Target: bacterial anti-sigma factor antagonist.

Target sequence: MRFTLKKDKSGVVVVGVEGQLIVGNRQELKQKVLDALEDGSRKFVIDFSKTGYIDSSGLGVLVSLSKKIREQGGELRLAGLNADLQTLFELTKLDTLFAITRTAEEALAAF

Starting antibody Fv, numbered sequentially along each chain: VH: QITLKESGPTLVKPTQTLTLTCTFSGFSDDDDVEGDSWIRQPPGKALEWLASISWNDKKDYNPSLKSRLTVTKDTSKNQVVLTMTNMDPVDTATYYCARSDDFYYAYWGQGTLVTVSS VL: DIQMTQSPSSLSTSVGDRVTITCRASQDLFKLLAWYQQKPGKAPKLLIYDASHLQSGVASRFSGSGSGTDFTFTISSLQPEDVATYFCQQNLSAPFTFGQGTKLEIK

Backbone model:
């Protein structure tokens, strides 16, 4: 399980989450995004297209990152949630807190 | 030293409006906080969630009480305020404020008993 | 509203015994369930979040398990200071309902 990080030509940071986002690895994601924010990046996409599962600690870190990015004038978009994850976001109403697209490509185009 | 303190009247007459204030201290800007909630516990009974207010000012209310509840926050004072209208003796309870971390209430005030009586 | 049913309502057992408390939800919670301890006159204390994760500063004899609709809270070896009422809470959707509680006593 791993996090991939790429910066596209427009300066948008795209973070891929492969496998799961859970209590055991959420701090690695948090630190990678916060480091990019400290380095001056302000536009972020987290791509869940290879993600099968997110626990409550993973959901919590996404809310925390959105808050911290917004405080610095930035923008966070989510992409690629599978059907189970879409249901989880709808039931918790997290779908109202995030800009969510079907693909990372759509998220990039929305900047 | 993280502190949550509820303040407000301890005795309210039926039909009056209750206003409670929760004051937060000891939290840093780096704390992962999603929101603040009001929860009550009638004597000898289960806890009942009343209302929440999120970091982005989104408000949620217990549907059974929604017409009577208003939650607001004042970030400059580190305060969250609950207003509950048309109080009745059945609303006698200990009222707690709590702050969530990772969607769970990790921080609670000591609670304040509010008695509704003529 | 999501109904939370705890079992048993009360339990009396001996120091050193294993304690098991269950919580059943009326719908799939995934793992969005917490366990709290409450002593008389005190606010609840969070012990377990996300069904199985121990809150910081909580003794390792406490544990939780389960997902979906069936959840279990365990004290591996009961201590005198564990006399309290224990509550589960669903954290999936409002209203965030609590179980009715389990009162734990020592014989």
């Amino acid at each position: 399980m791993r996090f991939t990080l790429k910066k596209d030509k427009s300066g948008v940071v795209v973070v891929g989450v492969e496998g799961q986002l859970i209590v055991g690895n959420r701090q690695e994601l948090k630190q990678k995004v916060l480091d990019a924010l400290e380095d001056g990046s302000r536009k972020f996409v987290i791509d869940f297209s290879k993600t099968g599962y997110i626990d409550s600690s993973g959901l919590g870190v996404l809310v925390s990152l959105s808050k911290k990015i917004r405080e610095q004038g930035g923008e966070l978009r989510l992409a690629g949630l599978n059907a189970d994850l879409q249901t989880l976001f709808e039931l918790t109403k997290l779908d109202t807190l995030f800009a969510i697209t079907r693909t990372a490509e759509e998220a990039l185009a929305a900047f | 030293q993280i502190t949550l303190k509820e303040s407000g009247p301890t005795l309210v007459k039926p039909t009056q409006t209750l206003t409670l204030t929760c004051t937060f201290s000891g939290f840093s800007d780096d704390d992962d906080v999603e929101g603040d909630s009001w929860i009550r516990q009638p004597p000898g009974k289960a806890l009942e969630w009343l209302a929440s207010i999120s970091w982005n000012d989104k408000k949620d209310y217990n549907p059974s009480l929604k017409s009577r509840l208003t939650v607001t926050k004042d970030t400059s004072k580190n305060q969250v305020v609950l207003t509950m209208t048309n109080m009745d003796p059945v609303d006698t309870a200990t009222y707690y404020c709590a702050r969530s971390d990772d969607f769970y209430y990790a921080y609670w005030g000591q609670g304040t008993l509010v008695t509704v009586s003529s | 509203d999501i109904q939370m049913t705890q079992s048993p309502s009360s339990l009396s057992t001996s120091v050193g015994d294993r304690v098991t408390i269950t919580c059943r939800a009326s719908q799939d919670l995934f793992k969005l369930l917490a366990w709290y301890q409450q002593k008389p006159g005190k606010a609840p204390k969070l012990l377990i979040y996300d069904a199985s994760h121990l809150q910081s500063g909580v003794a390792s004899r406490f544990s939780g398990s389960g997902s979906g609709t069936d959840f279990t809270f365990t004290i591996s070896s009961l201590q005198p200071e564990d006399v309290a009422t224990y509550f589960c809470q669903q954290n999936l959707s409002a209203p965030f309902t609590f179980g009715q509680g389990t009162k734990l006593e020592i014989k």

All structures and effects on binding described here were predicted by computation, and none was measured in an experiment.

## Mutant 1: heavy D102Y

Heavy D102, in CDR-H3, formed a salt bridge with target R26. Replacing it with tyrosine was expected to hurt binding, and the starting design was kept. The mutant could not be placed reliably on the target, possibly because a neutral ring could not replace the charge pairing with arginine.

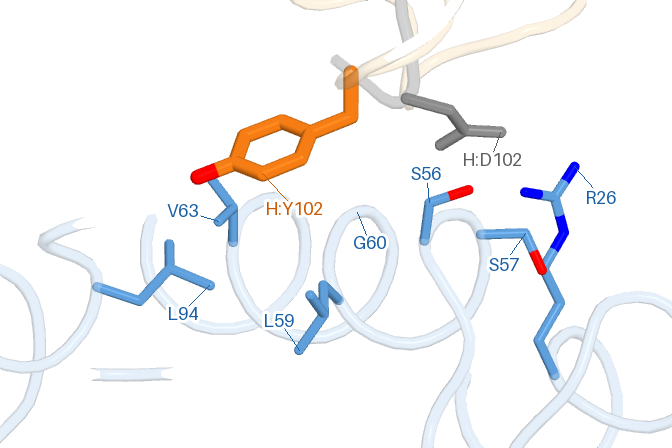
Heavy D102Y near target R26, S56 and S57, with the old side chain in gray, the new one in orange and target residues in blue. In every panel, a dashed line is a polar contact in that particular model; the text follows the consensus of the predictions, so the two can differ.

## Mutant 2: heavy D60R

Heavy D60R reversed a charge in CDR-H2, where the aspartate had no consistent contact with the target. The substitution was expected to hurt badly and was dropped. No dependable binding mode emerged, so the contacts did not explain the loss. Repulsion from nearby target K93 was one possibility.

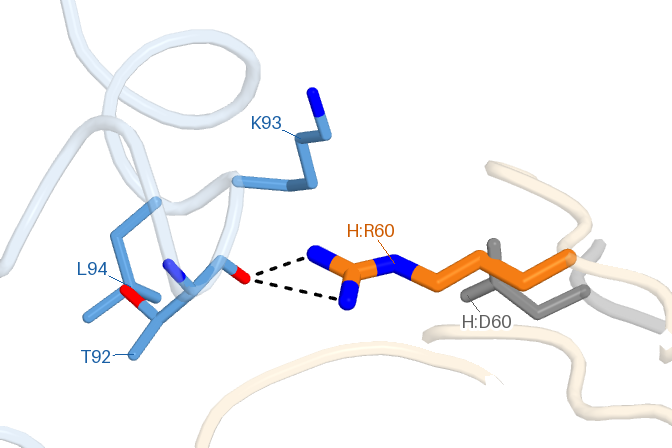
Heavy D60R with target T92, K93 and L94.

## Mutant 3: heavy S100F

Heavy S100 in CDR-H3 also lacked a lasting target contact. Phenylalanine here was expected to help, and heavy S100F became the best design so far.

The new ring did not engage the target either. Elsewhere, light F30 gained contact with target T87, while heavy F103 lost contact with target G60. The benefit was probably indirect, perhaps through the larger side chain supporting the shape of the loop.

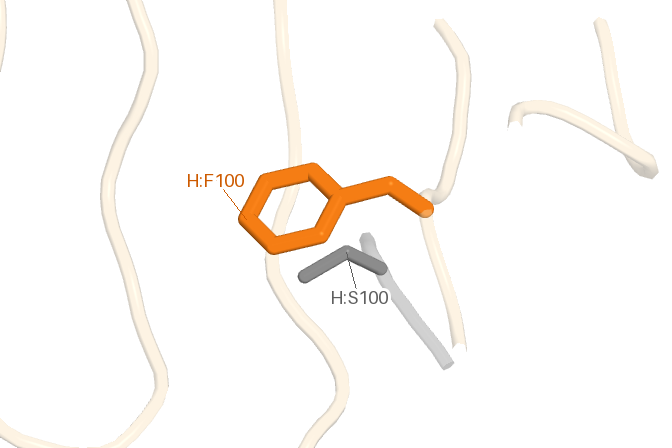
Heavy S100F, with no target residue close enough to be drawn.

## Mutant 4: heavy W55Q

Heavy W55 in CDR-H2 lay against target V63 and K67. Glutamine in its place was expected to hurt severely, so tryptophan stayed. The modelled complex became uncertain. A broad indole can cover both a valine and the aliphatic stem of a lysine, which a smaller, polar amide probably could not do.

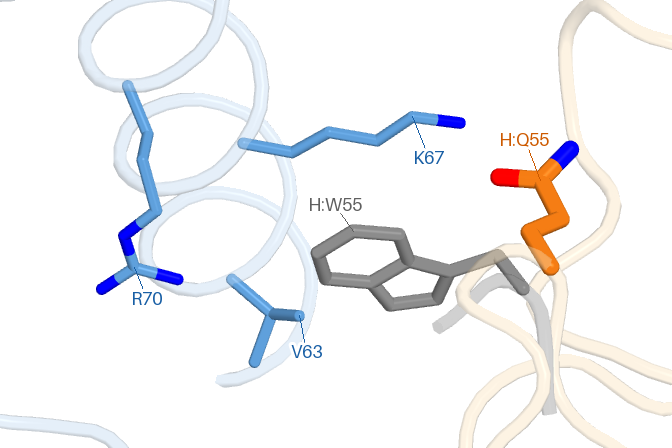
Heavy W55Q laid onto the earlier design's pose, beside target V63, K67 and R70.

## Mutant 5: heavy D32E + light L32D + light S93D

Heavy D32 in CDR-H1 rested against target S64 and hydrogen-bonded to it. Light L32 in CDR-L1 contacted target S56, and light S93 in CDR-L3 only grazed target L91. Together, the three substitutions were expected to hurt greatly, and none was kept.

The mutant had no well-defined placement. Burying new carboxylates near uncharged target residues may have been costly, but the effect could not be assigned to any one substitution.

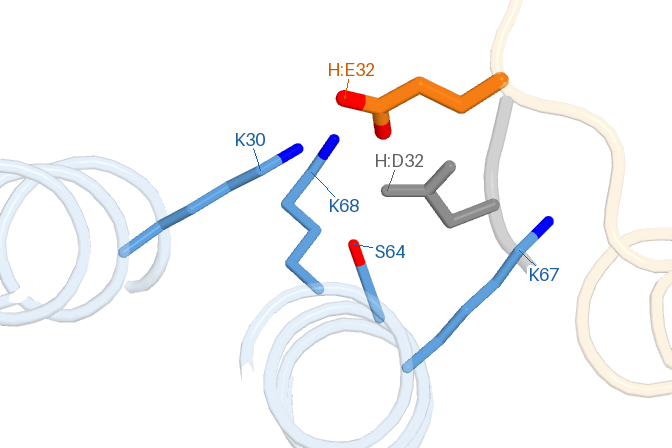
Heavy D32E laid onto the earlier design's pose, with target K30, S64, K67 and K68.

## Mutant 6: heavy Y104R + light F30Y + light H53N

Heavy Y104 in CDR-H3 sat against target S56, light F30 in CDR-L1 covered target T87 and L88, and light H53 in CDR-L2 brushed target V23 and D55. This combination was expected to help, and all three substitutions joined heavy S100F in the best design so far.

Heavy R104 hydrogen-bonded to target S56, despite lying close to the like charge of target R26. Light Y30 retained only the L88 contact, and light N53 remained peripheral. Heavy E34 gained contact with target V63, heavy F103 reached target T92, and heavy W55 shifted from target V63 to R70. The new hydrogen bond was a plausible contributor, though this mutant alone could not separate the substitutions.

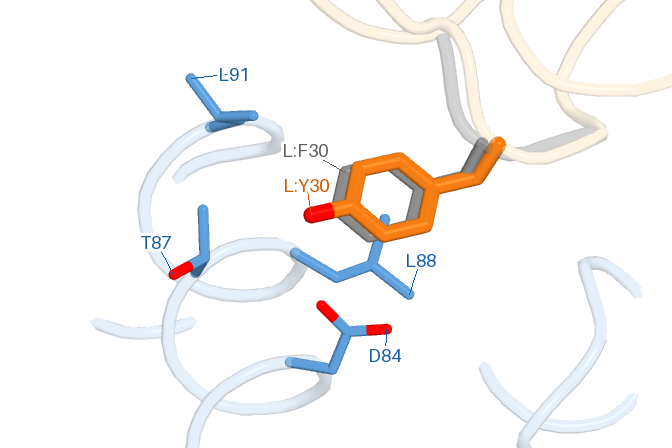
Light F30Y with target D84, T87, L88 and L91.

## Mutant 7: heavy F103L

Heavy F103 in CDR-H3 nestled against target L59, T92 and L94. A change to leucine was expected to hurt and was not carried forward. Leucine reached only L59, suggesting that this largely nonpolar patch needed the span of the ring as well as its hydrophobicity.

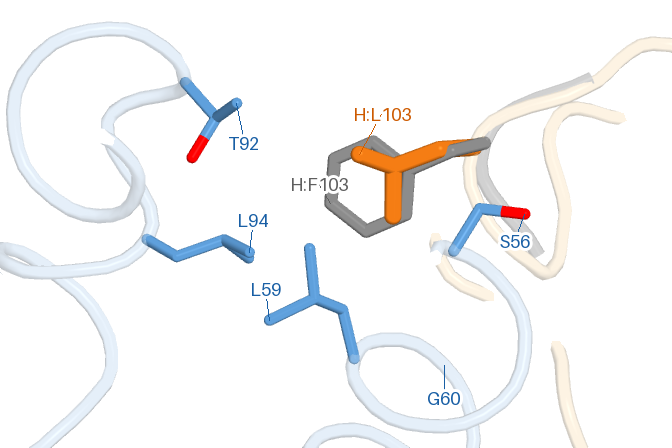
Heavy F103L beside target L59, T92 and L94.

## Mutant 8: heavy R104Y

Heavy R104Y restored the original tyrosine where arginine had hydrogen-bonded to target S56, near target R26. The reversal was expected to hurt substantially, and arginine was retained.

The antibody no longer settled into a reliable position. Because light Y30 and N53 were still present, this isolated heavy R104 as important in the current background, perhaps for its long reach and hydrogen-bond donors.

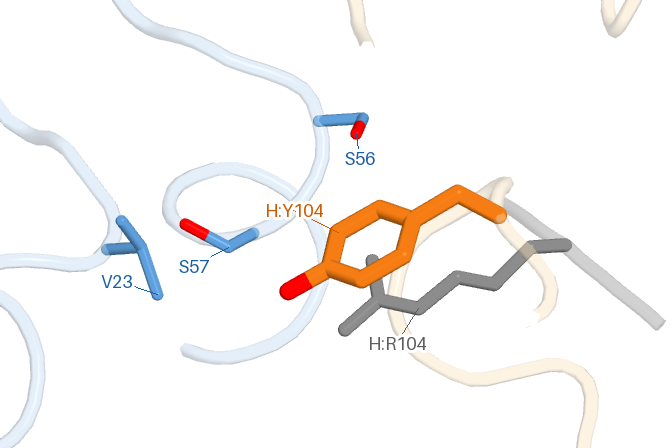
Heavy R104Y with target V23, S56 and S57.

## Mutant 9: light N91R

Light N91 in CDR-L3 made no persistent target contact. Arginine there was expected to hurt a great deal, leaving the best design so far unchanged.

The arginine found no steady partner on the target either. Heavy W55 regained target V63, but heavy R104 lost its hydrogen bond to target S56. A bulky cation may have disturbed the neighbouring CDR-H3 loop.

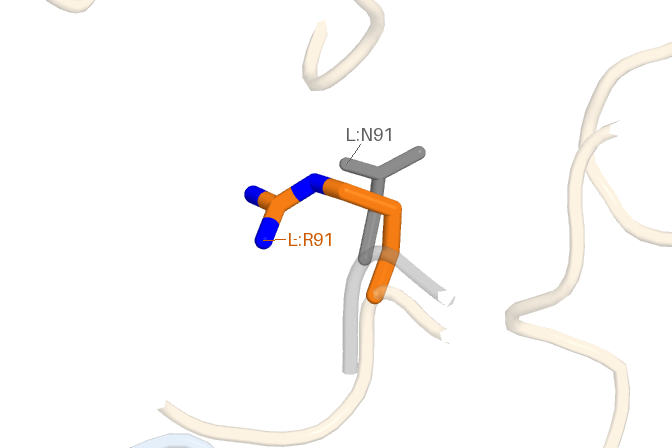
Light N91R, with no target residue near enough to be shown.

## Mutant 10: light L92S

Light L92 in CDR-L3 made a hydrophobic contact with target L91. Shortening it to serine was expected to hurt sharply, so leucine stayed.

Serine only skimmed target L91 and T92, and heavy W55 lost target R70. New contacts of heavy D102 with target S57 and light L32 with target L88 apparently could not make up for the lost fit between the leucines.

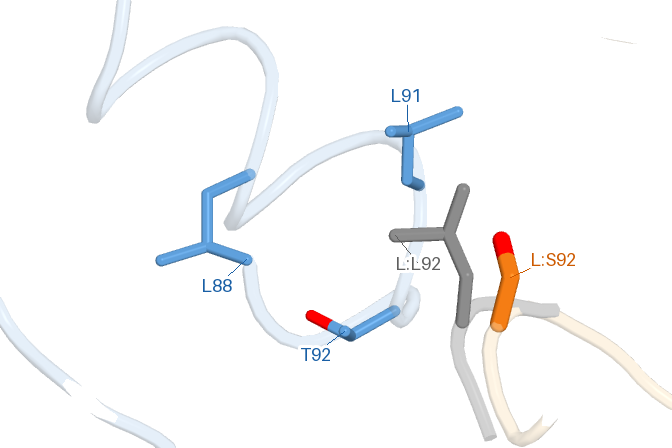
Light L92S facing target L88, L91 and T92.

## Mutant 11: light Y30H

Light Y30, which leaned on target L88, was changed to histidine. Binding was expected to stay about the same, and tyrosine was kept. Histidine preserved the L88 contact and added a hydrogen bond to target D84. That bond may have only offset the smaller ring or the cost of displacing water.

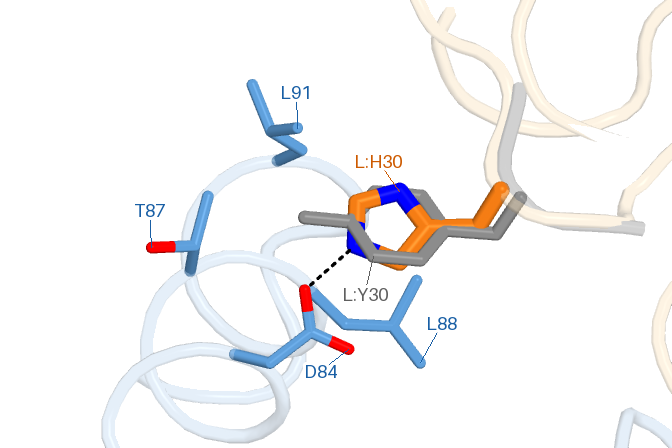
Light Y30H near target D84 and L88.

## Mutant 12: heavy D31S

Heavy D31 in CDR-H1 formed a salt bridge with target K30. Serine was expected to neither help nor hurt appreciably, and it was not adopted. It made only glancing contacts with target K30, S64, K67 and K68. The salt bridge therefore seemed to contribute little, as is common for ion pairs exposed to water.

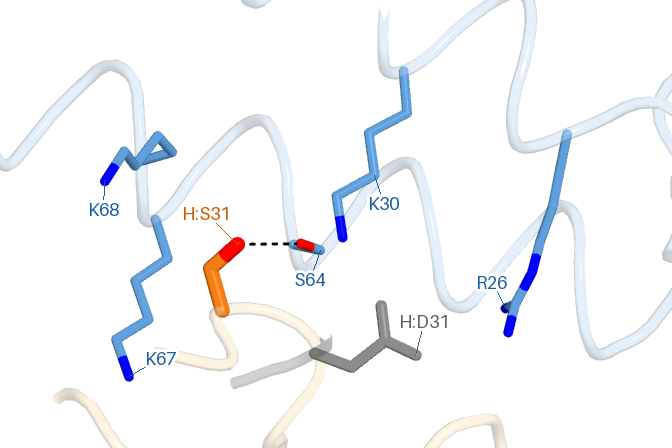
Heavy D31S with target K30, S64, K67 and K68.

## Mutant 13: light Y30R

Light Y30R replaced the ring lying on target L88 with a long, positively charged side chain. It was expected to help, and this mutant became the best design so far.

Arginine gave up the L88 packing and formed a salt bridge with target D84. Pairing with that charge appeared to be worth more than the aromatic contact, or the hydrogen bond that histidine had offered.

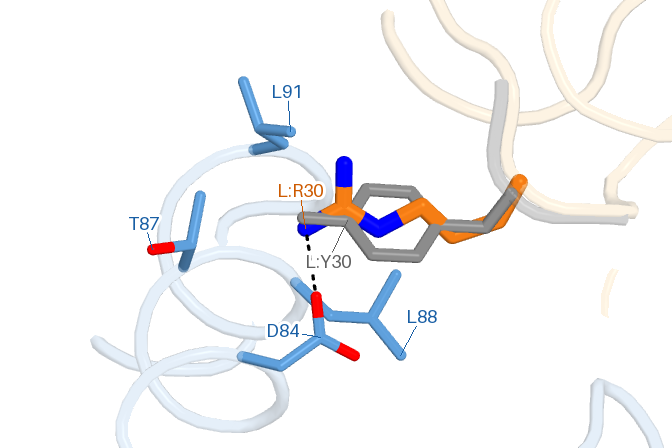
Light Y30R with target D84, T87, L88 and L91.

## Mutant 14: heavy D30N + heavy K58S + heavy D102W

Heavy D30 in CDR-H1 and heavy K58 in CDR-H2 lightly touched target K67 and T96, respectively, while heavy D102 paired with target R26. The triple substitution was expected to hurt heavily and was discarded.

The antibody adopted a different pose. Heavy W102 lay among target K30, L34, S64, L65 and K68, hydrogen-bonding to the S64 backbone. Heavy S58 hydrogen-bonded to target S57, and heavy N30 had no stable contact. Losing the R26 salt bridge may have released the earlier pose, consistent with mutant 1, although the three substitutions were not separated.

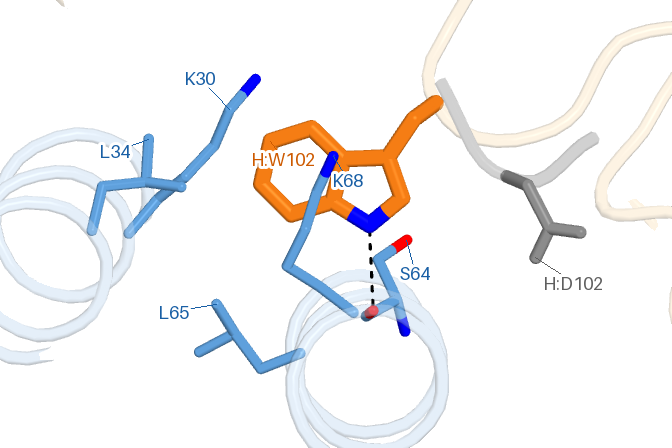
Heavy D102W with the old binder laid onto the new pose, among target K30, L34, S64, L65 and K68.

## Mutant 15: light R30N

Light R30, the salt-bridge partner of target D84, was replaced by asparagine. This was expected to hurt, and arginine remained. Asparagine made only faint contact with target Y53 and L88. Being short and neutral, it probably supplied neither the charge pairing of arginine nor the packing of the earlier rings.

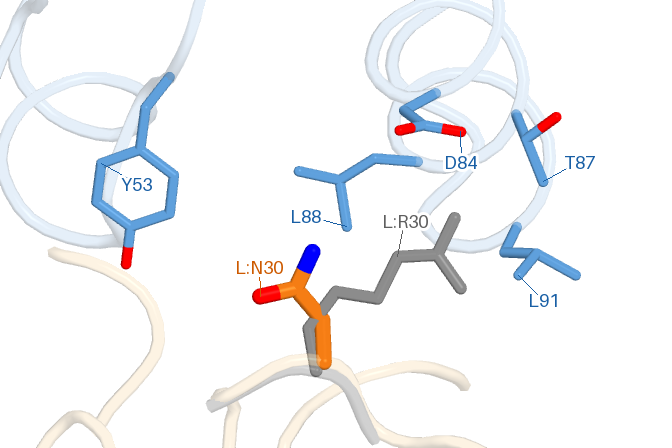
Light R30N near target Y53, D84 and L88.

## Mutant 16: light L92Y

Light L92Y put an aromatic ring where leucine met target L91. The substitution was expected to hurt markedly and was set aside.

Tyrosine contacted both target L88 and L91, and heavy D30 gained a salt bridge with target K30, so the contacts alone did not explain the large loss. Taken with the serine mutant, the result suggested a need for leucine's particular size and nonpolar shape.

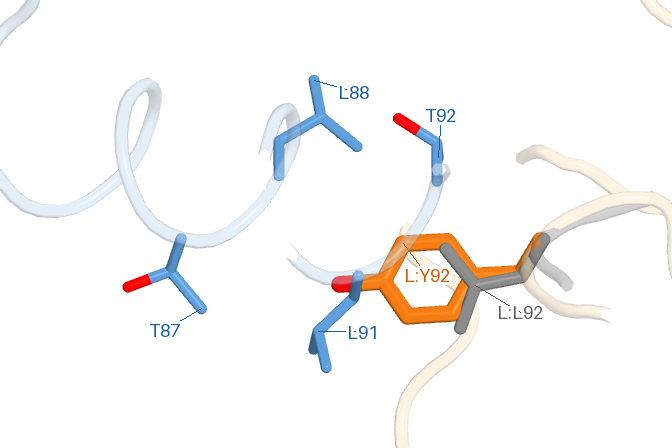
Light L92Y with target T87, L88, L91 and T92.

## Mutant 17: heavy R104F

In the best design so far, heavy R104 hydrogen-bonded to target S56 and S57, still close to target R26. Phenylalanine was expected to hurt strongly and was not kept.

The ring rested on S56 without either hydrogen bond, and heavy F103 lost target T92. Heavy D102 gained a backbone hydrogen bond to target S56 and contact with S57, while heavy W55 regained target V63. As with tyrosine, an aromatic ring seemed a poor replacement for arginine's polar contacts, even though it removed the nearby like charge.

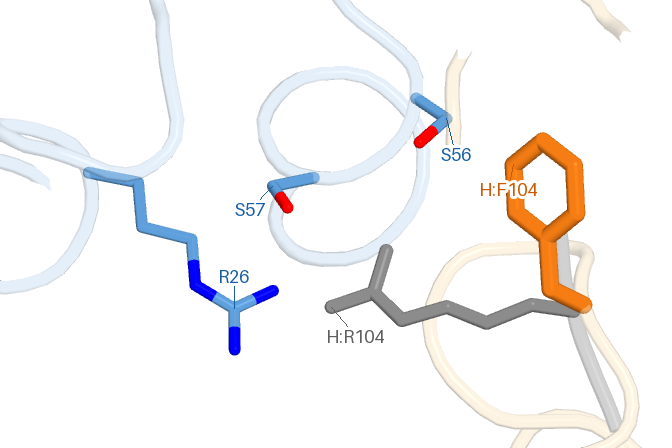
Heavy R104F beside target R26, S56 and S57.

## Final design

The best design overall was mutant 13, carrying heavy S100F + heavy Y104R + light F30R + light H53N relative to the start. Together these substitutions were expected to help binding greatly, and the interface was modelled with confidence.

Final sequence: VH: QITLKESGPTLVKPTQTLTLTCTFSGFSDDDDVEGDSWIRQPPGKALEWLASISWNDKKDYNPSLKSRLTVTKDTSKNQVVLTMTNMDPVDTATYYCARFDDFRYAYWGQGTLVTVSS VL: DIQMTQSPSSLSTSVGDRVTITCRASQDLRKLLAWYQQKPGKAPKLLIYDASNLQSGVASRFSGSGSGTDFTFTISSLQPEDVATYFCQQNLSAPFTFGQGTKLEIK

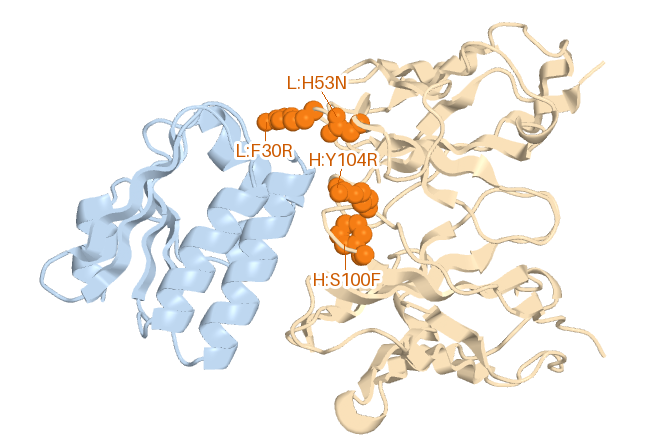
The whole final complex, with the target in pale blue, the binder in pale orange and side chains that differ from the start as orange spheres.

## What the target wanted from a binder

The predictions favored well-fitted hydrophobic side chains against the target's helices. These were phenylalanine at heavy 103 on target L59, T92 and L94, tryptophan at heavy 55 along target K67 and R70, and leucine at light 92 on target L91.

Among polar contacts, they favored aspartate at heavy 102 for target R26, arginine at heavy 104 for target S56 and S57, and arginine at light 30 for target D84. Phenylalanine at heavy 100 appeared to help indirectly. Light H53N was never tested alone, and the salt bridge from heavy D31 seemed dispensable.

The predictions argued against smaller side chains at heavy 55 and 103, aromatic rings at heavy 102 and 104, serine or tyrosine at light 92, and a short neutral amide at light 30. Arginine was also strongly disfavored at heavy 60 and light 91, although neither original residue steadily touched the target. Added contacts did not by themselves improve predicted binding, which appeared to depend more on matching each side chain's shape and charge to its own patch.